Edits to a minibinder against a Bacteroidota peptidyl-prolyl cis-trans isomerase

Target isomerase: MKRTLLLLGVVLSSLFLSCGKQETGCQPKTPASEKADMVAYCTANGITYTEHPSGILYQIILPGNDPAPTSTSTISAVYTGKLLNGTQFDATATPRDFSLSGGLIEGWKIAIPLIKKSGRIKVVIPSALAYTCVGSSNGVIPPNSPIFFDITLTDVK

Starting binder, 68 residues: SEEAEEIIEELIFLAYYIRALEQMLVDVTVEYVRAGKDPFTSKHFRRILLQYIQAIQEYAREYRRLLQ

The binder lays two helices against the target. Helix 1 meets a mix of helix and loop that includes target Pro28, Pro31, Gly103, Glu106, Lys109 and the stretch from Ala128 to Thr132. Helix 2 lies along target Glu23 to Cys26 and the loop from Cys133 to Ser137.

All structures and binding effects here are computed, not measured. Each candidate is made from and compared with the working design, meaning the best so far, and its edits carry forward only if it improves on that design.

1. Does Tyr17His gain or lose affinity for the target? It is predicted to lose affinity. Binder Tyr17, on helix 1, rests against target Pro28, Ala128 and Thr132. Histidine is smaller and more polar, so it may cover this patch less well, though the candidate has no reliable pose in which to check.

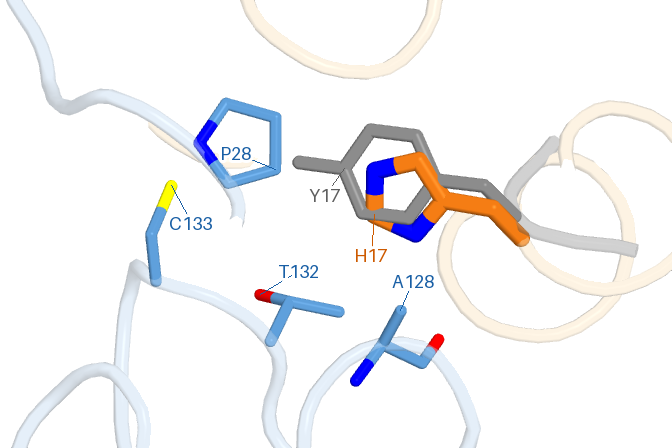
Tyr17His, with the old side chain in gray, the new one in orange, and target Pro28, Ala128, Thr132 and Cys133 in blue. Dashes in these pictures mark polar contacts in a single prediction; the discussion ignores those that don't recur across predictions.

2. Should you worry about what His44Asn does to binding? Yes, binding is predicted to worsen. Binder His44, on helix 2, lies against target Ser136 and Ser137. With asparagine the binder cannot be placed with confidence, which suggests that a small amide does not substitute for the ring.

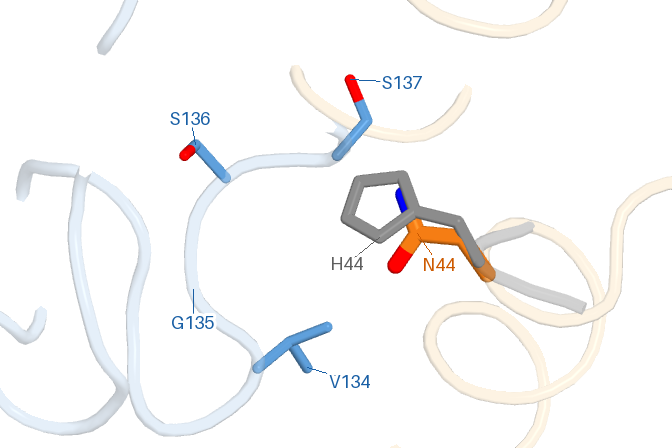
His44Asn, laid onto the earlier design's pose, beside target Val134 to Ser137.

3. Is Tyr17Trp likely to hurt the interaction? Yes, it is expected to hurt it badly. Tyrosine's contacts with target Pro28, Ala128 and Thr132 give way to an uncertain pose. Since a smaller ring and a larger one both fare worse, this patch probably needs something close to tyrosine's shape.

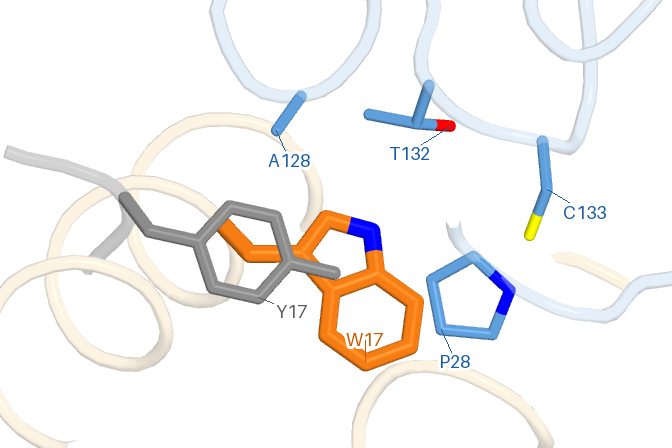
Tyr17Trp beside target Pro28, Ala128, Thr132 and Cys133.

4. Does Leu21Phe + Lys43Leu weaken binding? Yes, the predicted loss is large. Binder Leu21 on helix 1 touches target Thr132, and Lys43 on helix 2 touches target Glu23. No dependable pose emerges after the edits. Phenylalanine may crowd the threonine, or the positive charge near the glutamate may be missed, but the effects cannot be separated.

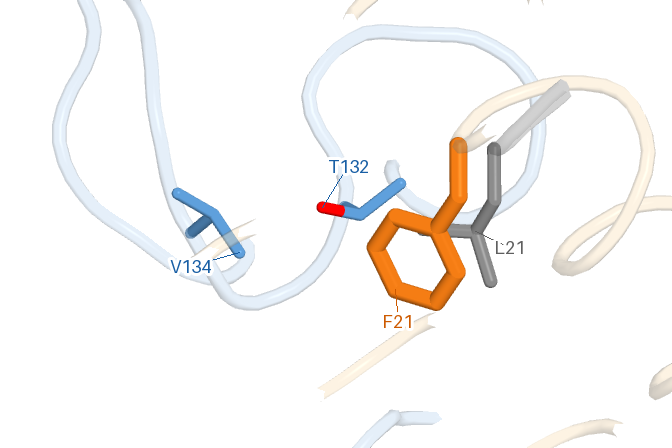
Leu21Phe beside target Thr132 and Val134.

5. Is there any binding penalty from Arg47Glu? None is predicted, and no bonus either. Both side chains reach target Val134 from helix 2. Binder His44 picks up Val134 too, while Phe13 loses target Thr30. The sign of the charge here seems to matter little, and Arg47 stays.

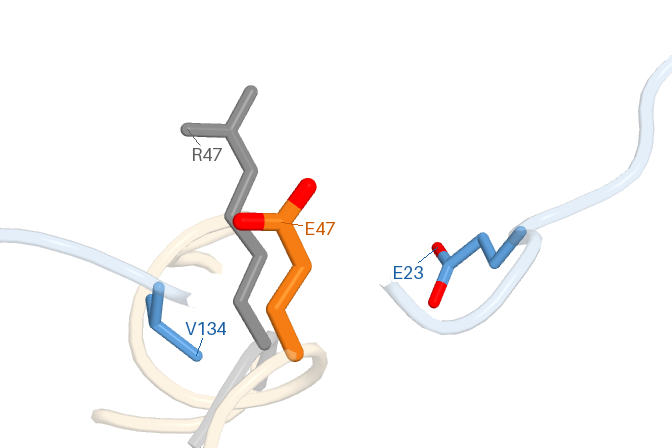
Arg47Glu beside target Glu23 and Val134.

6. Does affinity rise or fall with Gln51Phe? Computed affinity falls sharply. Binder Gln51, on helix 2, hydrogen-bonds to the backbone of target Cys26 and nestles against Cys26, Cys133 and Val134. Phenylalanine cannot make that bond, and its pose is unresolved. A rigid ring may simply be too bulky between these loops.

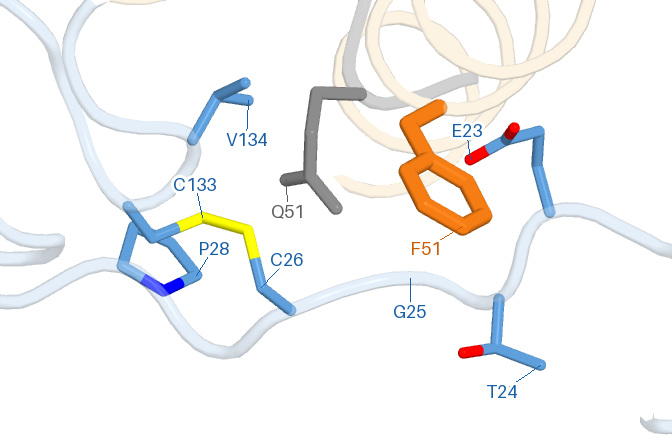
Gln51Phe, laid onto the earlier design's pose, near target Cys26, Cys133 and Val134.

7. Is Val26Glu cause for concern? No, it is predicted to enhance binding. Binder Val26, on helix 1, has no lasting contact with the target, whereas glutamate just grazes target Ser101 and Gly102. Such light contact explains little, though a polar residue may suit this edge of the interface better. Glu26 joins the working design.

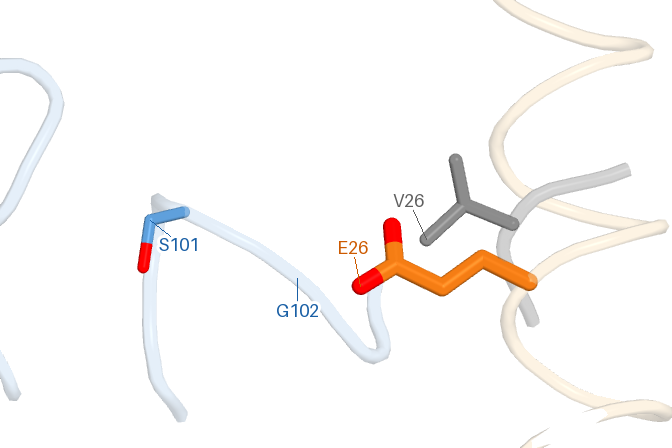
Val26Glu beside target Ser101 and Gly102.

8. Would you expect His44Gln + Leu50Arg to harm the interaction? Yes, the modelled harm is severe. Binder His44 sits against target Ser136 and Ser137, while Leu50, also on helix 2, only brushes target Thr24 and Gly25. The candidate has no trustworthy pose. Candidate 2 casts suspicion on losing the histidine, but this pair alone cannot assign blame.

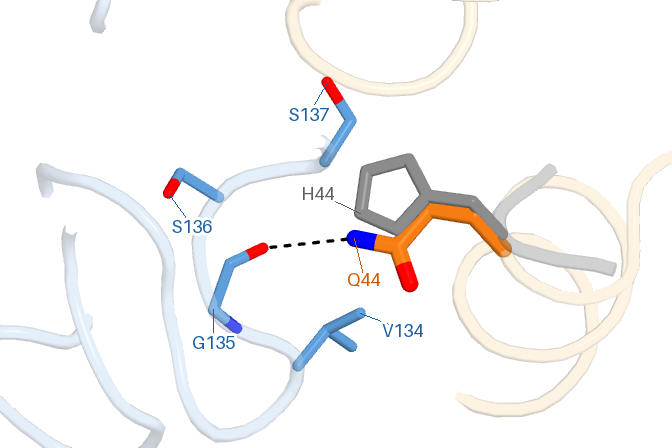
His44Gln beside target Val134 to Ser137.

9. Does Ala20Leu weaken binding? Yes, predicted binding is far weaker. Binder Ala20, in the middle of helix 1's contact face, lightly touches target Glu106, Ala128 and Leu129. Leucine yields no convincing pose, plausibly because there is room here only for a small side chain.

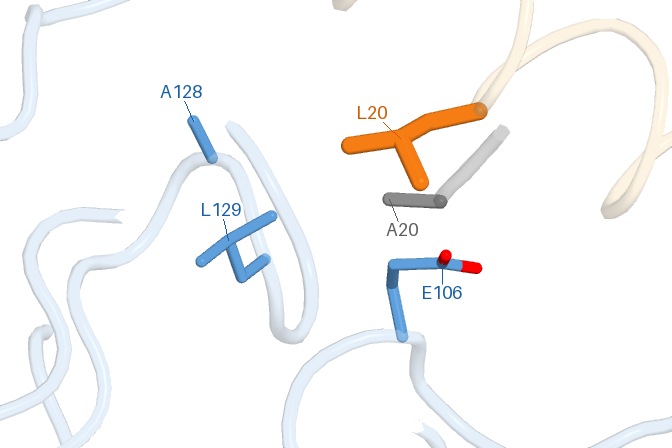
Ala20Leu beside target Glu106, Ala128 and Leu129.

10. Does Phe13His carry a binding penalty? Yes, a penalty is predicted. Binder Phe13, on helix 1, covers target Thr30, Pro31 and Ala128. Histidine instead hydrogen-bonds to the backbone of target Pro53 and leans on Ser54. The pose shifts, with binder Ala20 settling onto target Leu129 and binder Gln23 no longer pressing against target Lys109. The new bond apparently does not repay the lost nonpolar packing.

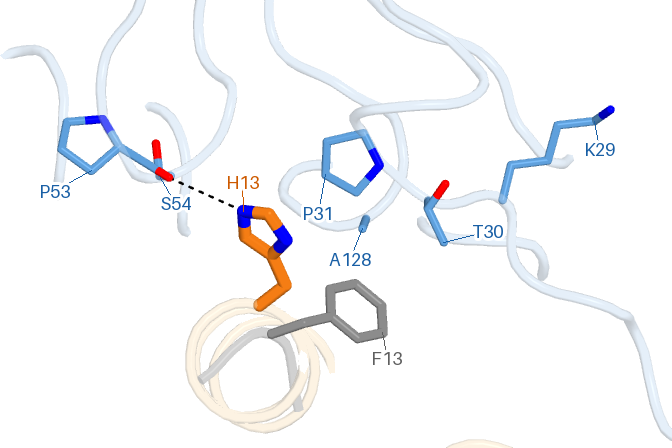
Phe13His among target Thr30, Pro31, Pro53, Ser54 and Ala128.

11. Does the His44Ser candidate gain or lose affinity? It is predicted to lose a great deal. The ring that meets target Ser136 and Ser137 is gone, and the pose becomes uncertain. As with asparagine, polarity alone seems unable to replace histidine's fit against this loop.

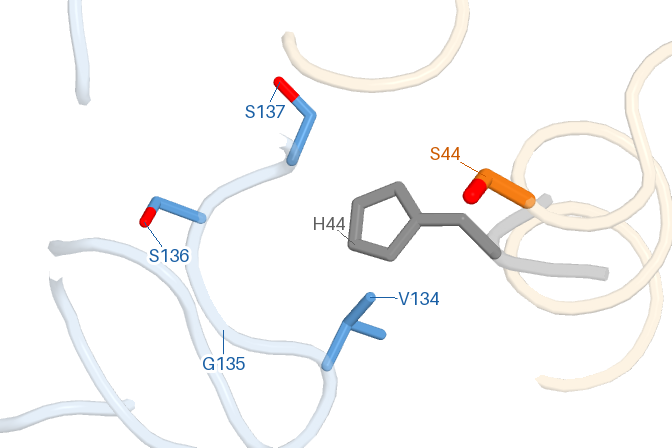
His44Ser beside target Val134 to Ser137.

12. Should Glu26Asn worry you? No, it seems to leave predicted binding alone. Asparagine gives up the faint contact with target Ser101 and Gly102, while binder Ala20 gains packing against target Leu129. The advantage over valine therefore probably does not require a negative charge. Glu26 stays.

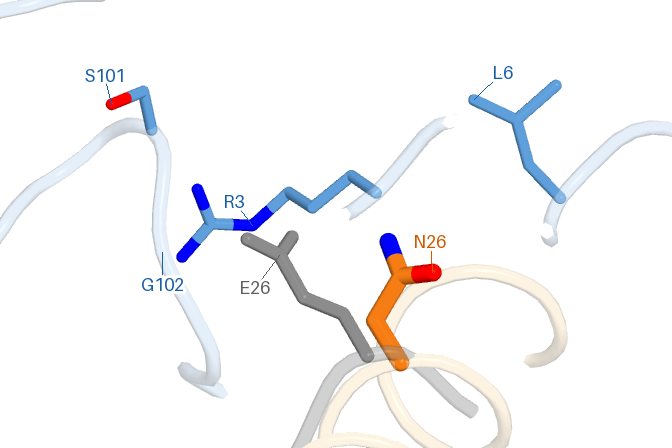
Glu26Asn with target Arg3, Leu6, Ser101 and Gly102.

13. Is Gln23Asn likely to hurt the interaction? No, it is expected to help greatly. Binder Gln23, on helix 1, touches and hydrogen-bonds to target Lys109. Asparagine keeps those contacts, adds hydrogen bonds to target Glu106 and the Leu104 backbone, and fits against Gly103 and Leu104. Binder Ala20 also closes on target Leu129, and binder Glu26 on target Gly102 and Gly103. Being one carbon shorter seems to place the amide where these polar groups converge. Asn23 is carried forward.

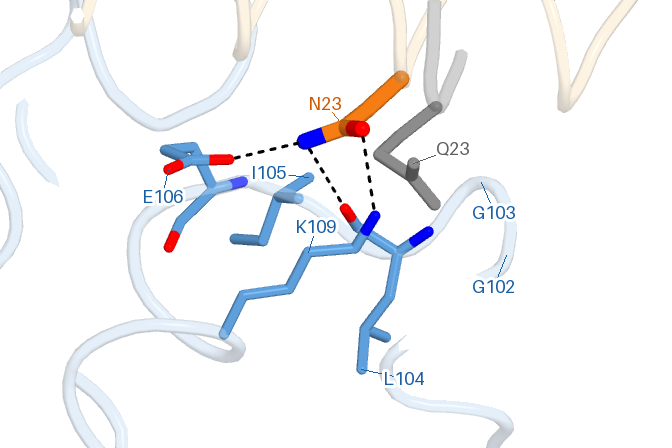
Gln23Asn among target Gly103, Leu104, Glu106 and Lys109.

14. Does Glu26Asp weaken binding? No, computed binding looks unaffected. In the working design, Glu26 now forms a salt bridge with target Arg3 and lies against Gly102 and Gly103, whereas the shorter aspartate only skims Gly103. Binder Arg47 gains contact with target Val134, and Asn23 loses its packing against target Leu104. The salt bridge appears dispensable, but with no gain, Glu26 remains.

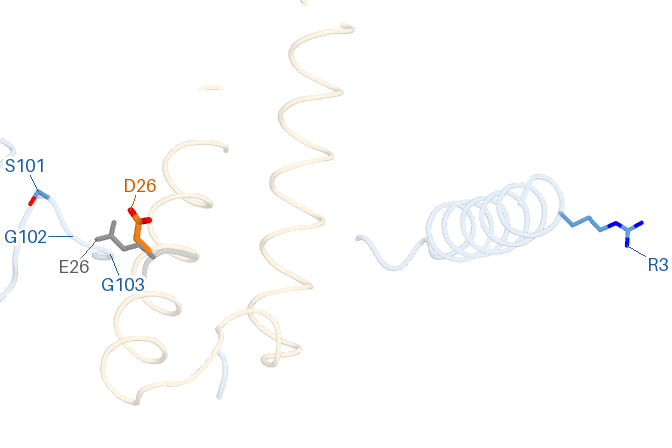
Glu26Asp with target Arg3 and Ser101 to Gly103.

15. Is there any binding cost to Glu22Asn? The prediction shows neither cost nor benefit. Binder Glu22, on helix 1, touches and hydrogen-bonds to target Thr4, while asparagine holds no stable contact. This link to the start of the target chain probably contributes little. Glu22 stays.

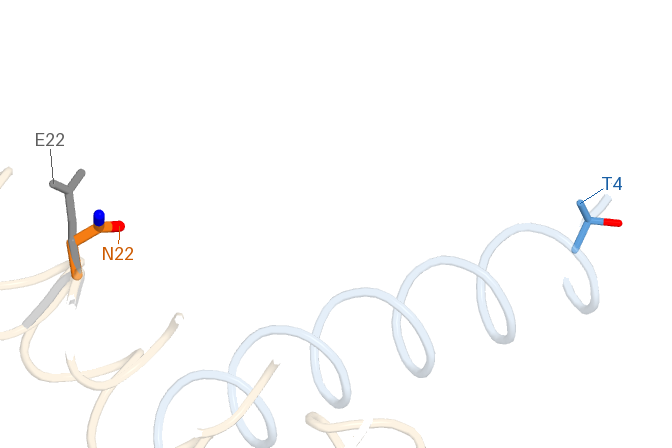
Glu22Asn beside target Thr4.

16. Does affinity rise or fall with Leu25Trp + Arg47Leu? Predicted affinity falls. Binder Leu25, on helix 1, grazes target Leu7, and tryptophan finds no consistent partner. Binder Arg47 scarcely reaches target Val134, while leucine rests on both Gly25 and Val134. Binder Met24 and His44 gain contact with Val134 as well. The added contacts do not explain the loss, and neither edit is tested alone.

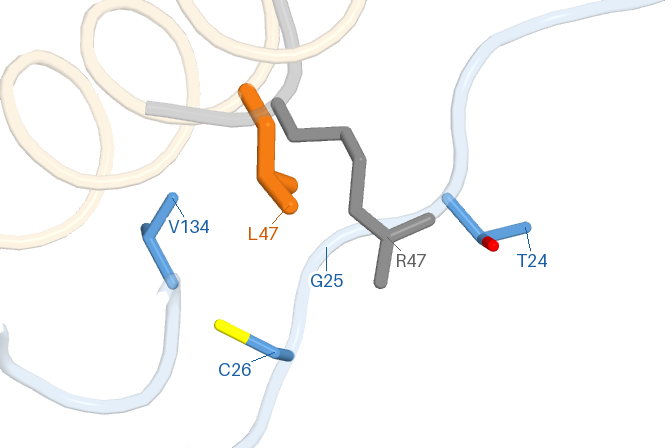
Arg47Leu beside target Thr24, Gly25, Cys26 and Val134.

17. Is Ala20Ser + Gln51Ala a reason to worry? No, it is predicted to strengthen binding. Binder Ala20 touches target Leu129, whereas serine, only a little larger, hydrogen-bonds to the backbone of target Ala128. Binder Ala51 gives up glutamine's bond to target Cys26 and packing against Cys133, merely brushing Cys26 and Val134. Binder Phe13 spreads onto target Pro28 and Lys29, Met24 reaches target Val134, and Asn23 loses packing against target Lys109 but keeps the hydrogen bond. The new bond, the reduced bulk on helix 2, or both could account for the gain. Both edits enter the working design.

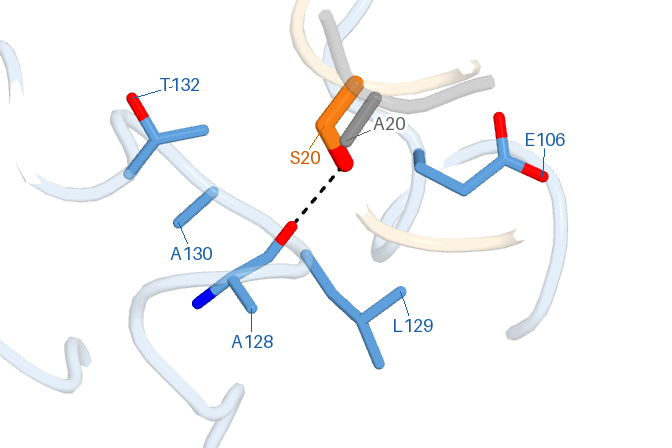
Ala20Ser among target Glu106, Ala128, Leu129 and Thr132.

18. Would you expect Gln54Arg to harm the interaction? No, its modelled strength stays about the same. Binder Gln54, on helix 2, hydrogen-bonds to the backbone of target Glu23 and Gly25, while arginine lies along Thr24 and Gly25. Packing by the long side chain may offset the lost bonds. Gln54 stays.

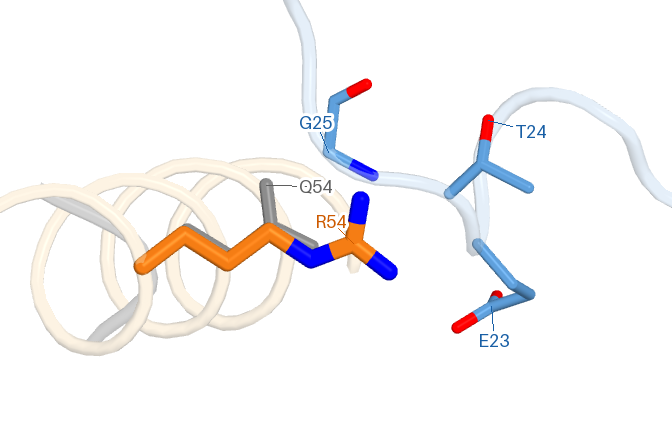
Gln54Arg beside target Glu23, Thr24 and Gly25.

19. Does Leu50Arg weaken binding? No, predicted binding is about unchanged. Binder Leu50 rests against target Glu23 and Gly25, and arginine makes only glancing contact with target Gln22, so that packing seems to matter little. This points to His44Gln as the likelier problem in candidate 8, although the working design has changed since then. Leu50 stays.

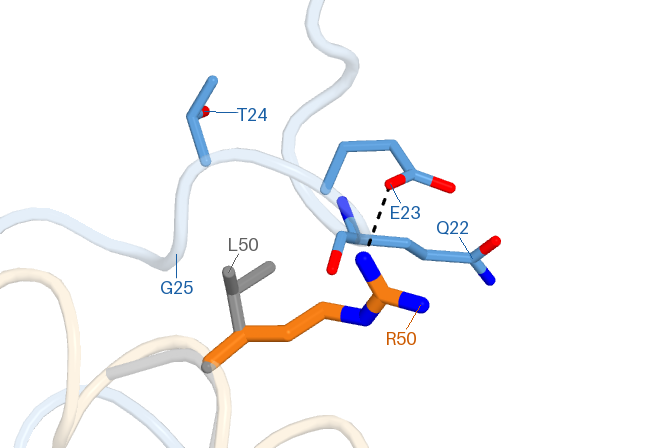
Leu50Arg beside target Gln22 to Gly25.

The best design overall is candidate 17, which carries Ala20Ser + Gln23Asn + Val26Glu + Gln51Ala. It is predicted to bind far better than the start, and its interface is modelled with confidence.

Final sequence: SEEAEEIIEELIFLAYYIRSLENMLEDVTVEYVRAGKDPFTSKHFRRILLAYIQAIQEYAREYRRLLQ

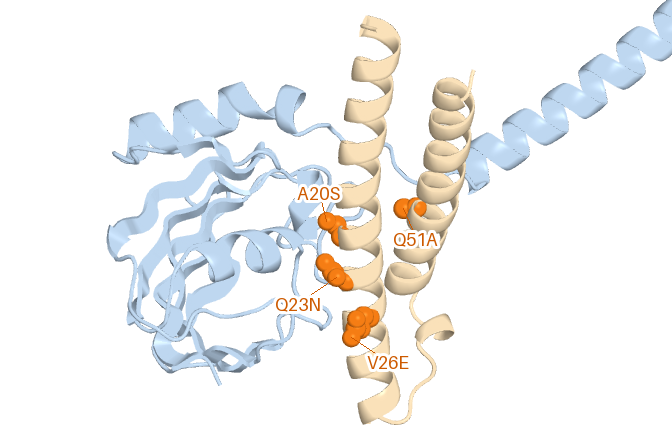
The whole final complex, with the target in pale blue, the binder in pale orange, and side chains that differ from the start as orange spheres.

Against this target, the predictions favor a helix 1 with well-fitted aromatic and nonpolar side chains. Binder Phe13 covers target Pro28 to Pro31 and Ala128, and binder Tyr17 meets target Pro28, Thr132 and Cys133. Binder Tyr16, Leu21 and Met24 extend that face, and Arg19 forms a salt bridge with target Glu106, though none of these is tested alone. The favored polar residues are asparagine at binder position 23, bonding to target Leu104, Glu106 and Lys109, and glutamate, aspartate or asparagine at binder position 26.

On helix 2, the predictions favor His44 against target Ser136 and Ser137, and a small Ala51 in combination with Ser20 on helix 1. Binder positions 22, 47, 50 and 54 each tolerate the single polar replacement tried. The changes to avoid, as modelled, are bulk at 20 or 51, histidine at 13 or 17, tryptophan at 17 and replacement of His44, along with the pairs Leu21Phe + Lys43Leu and Leu25Trp + Arg47Leu.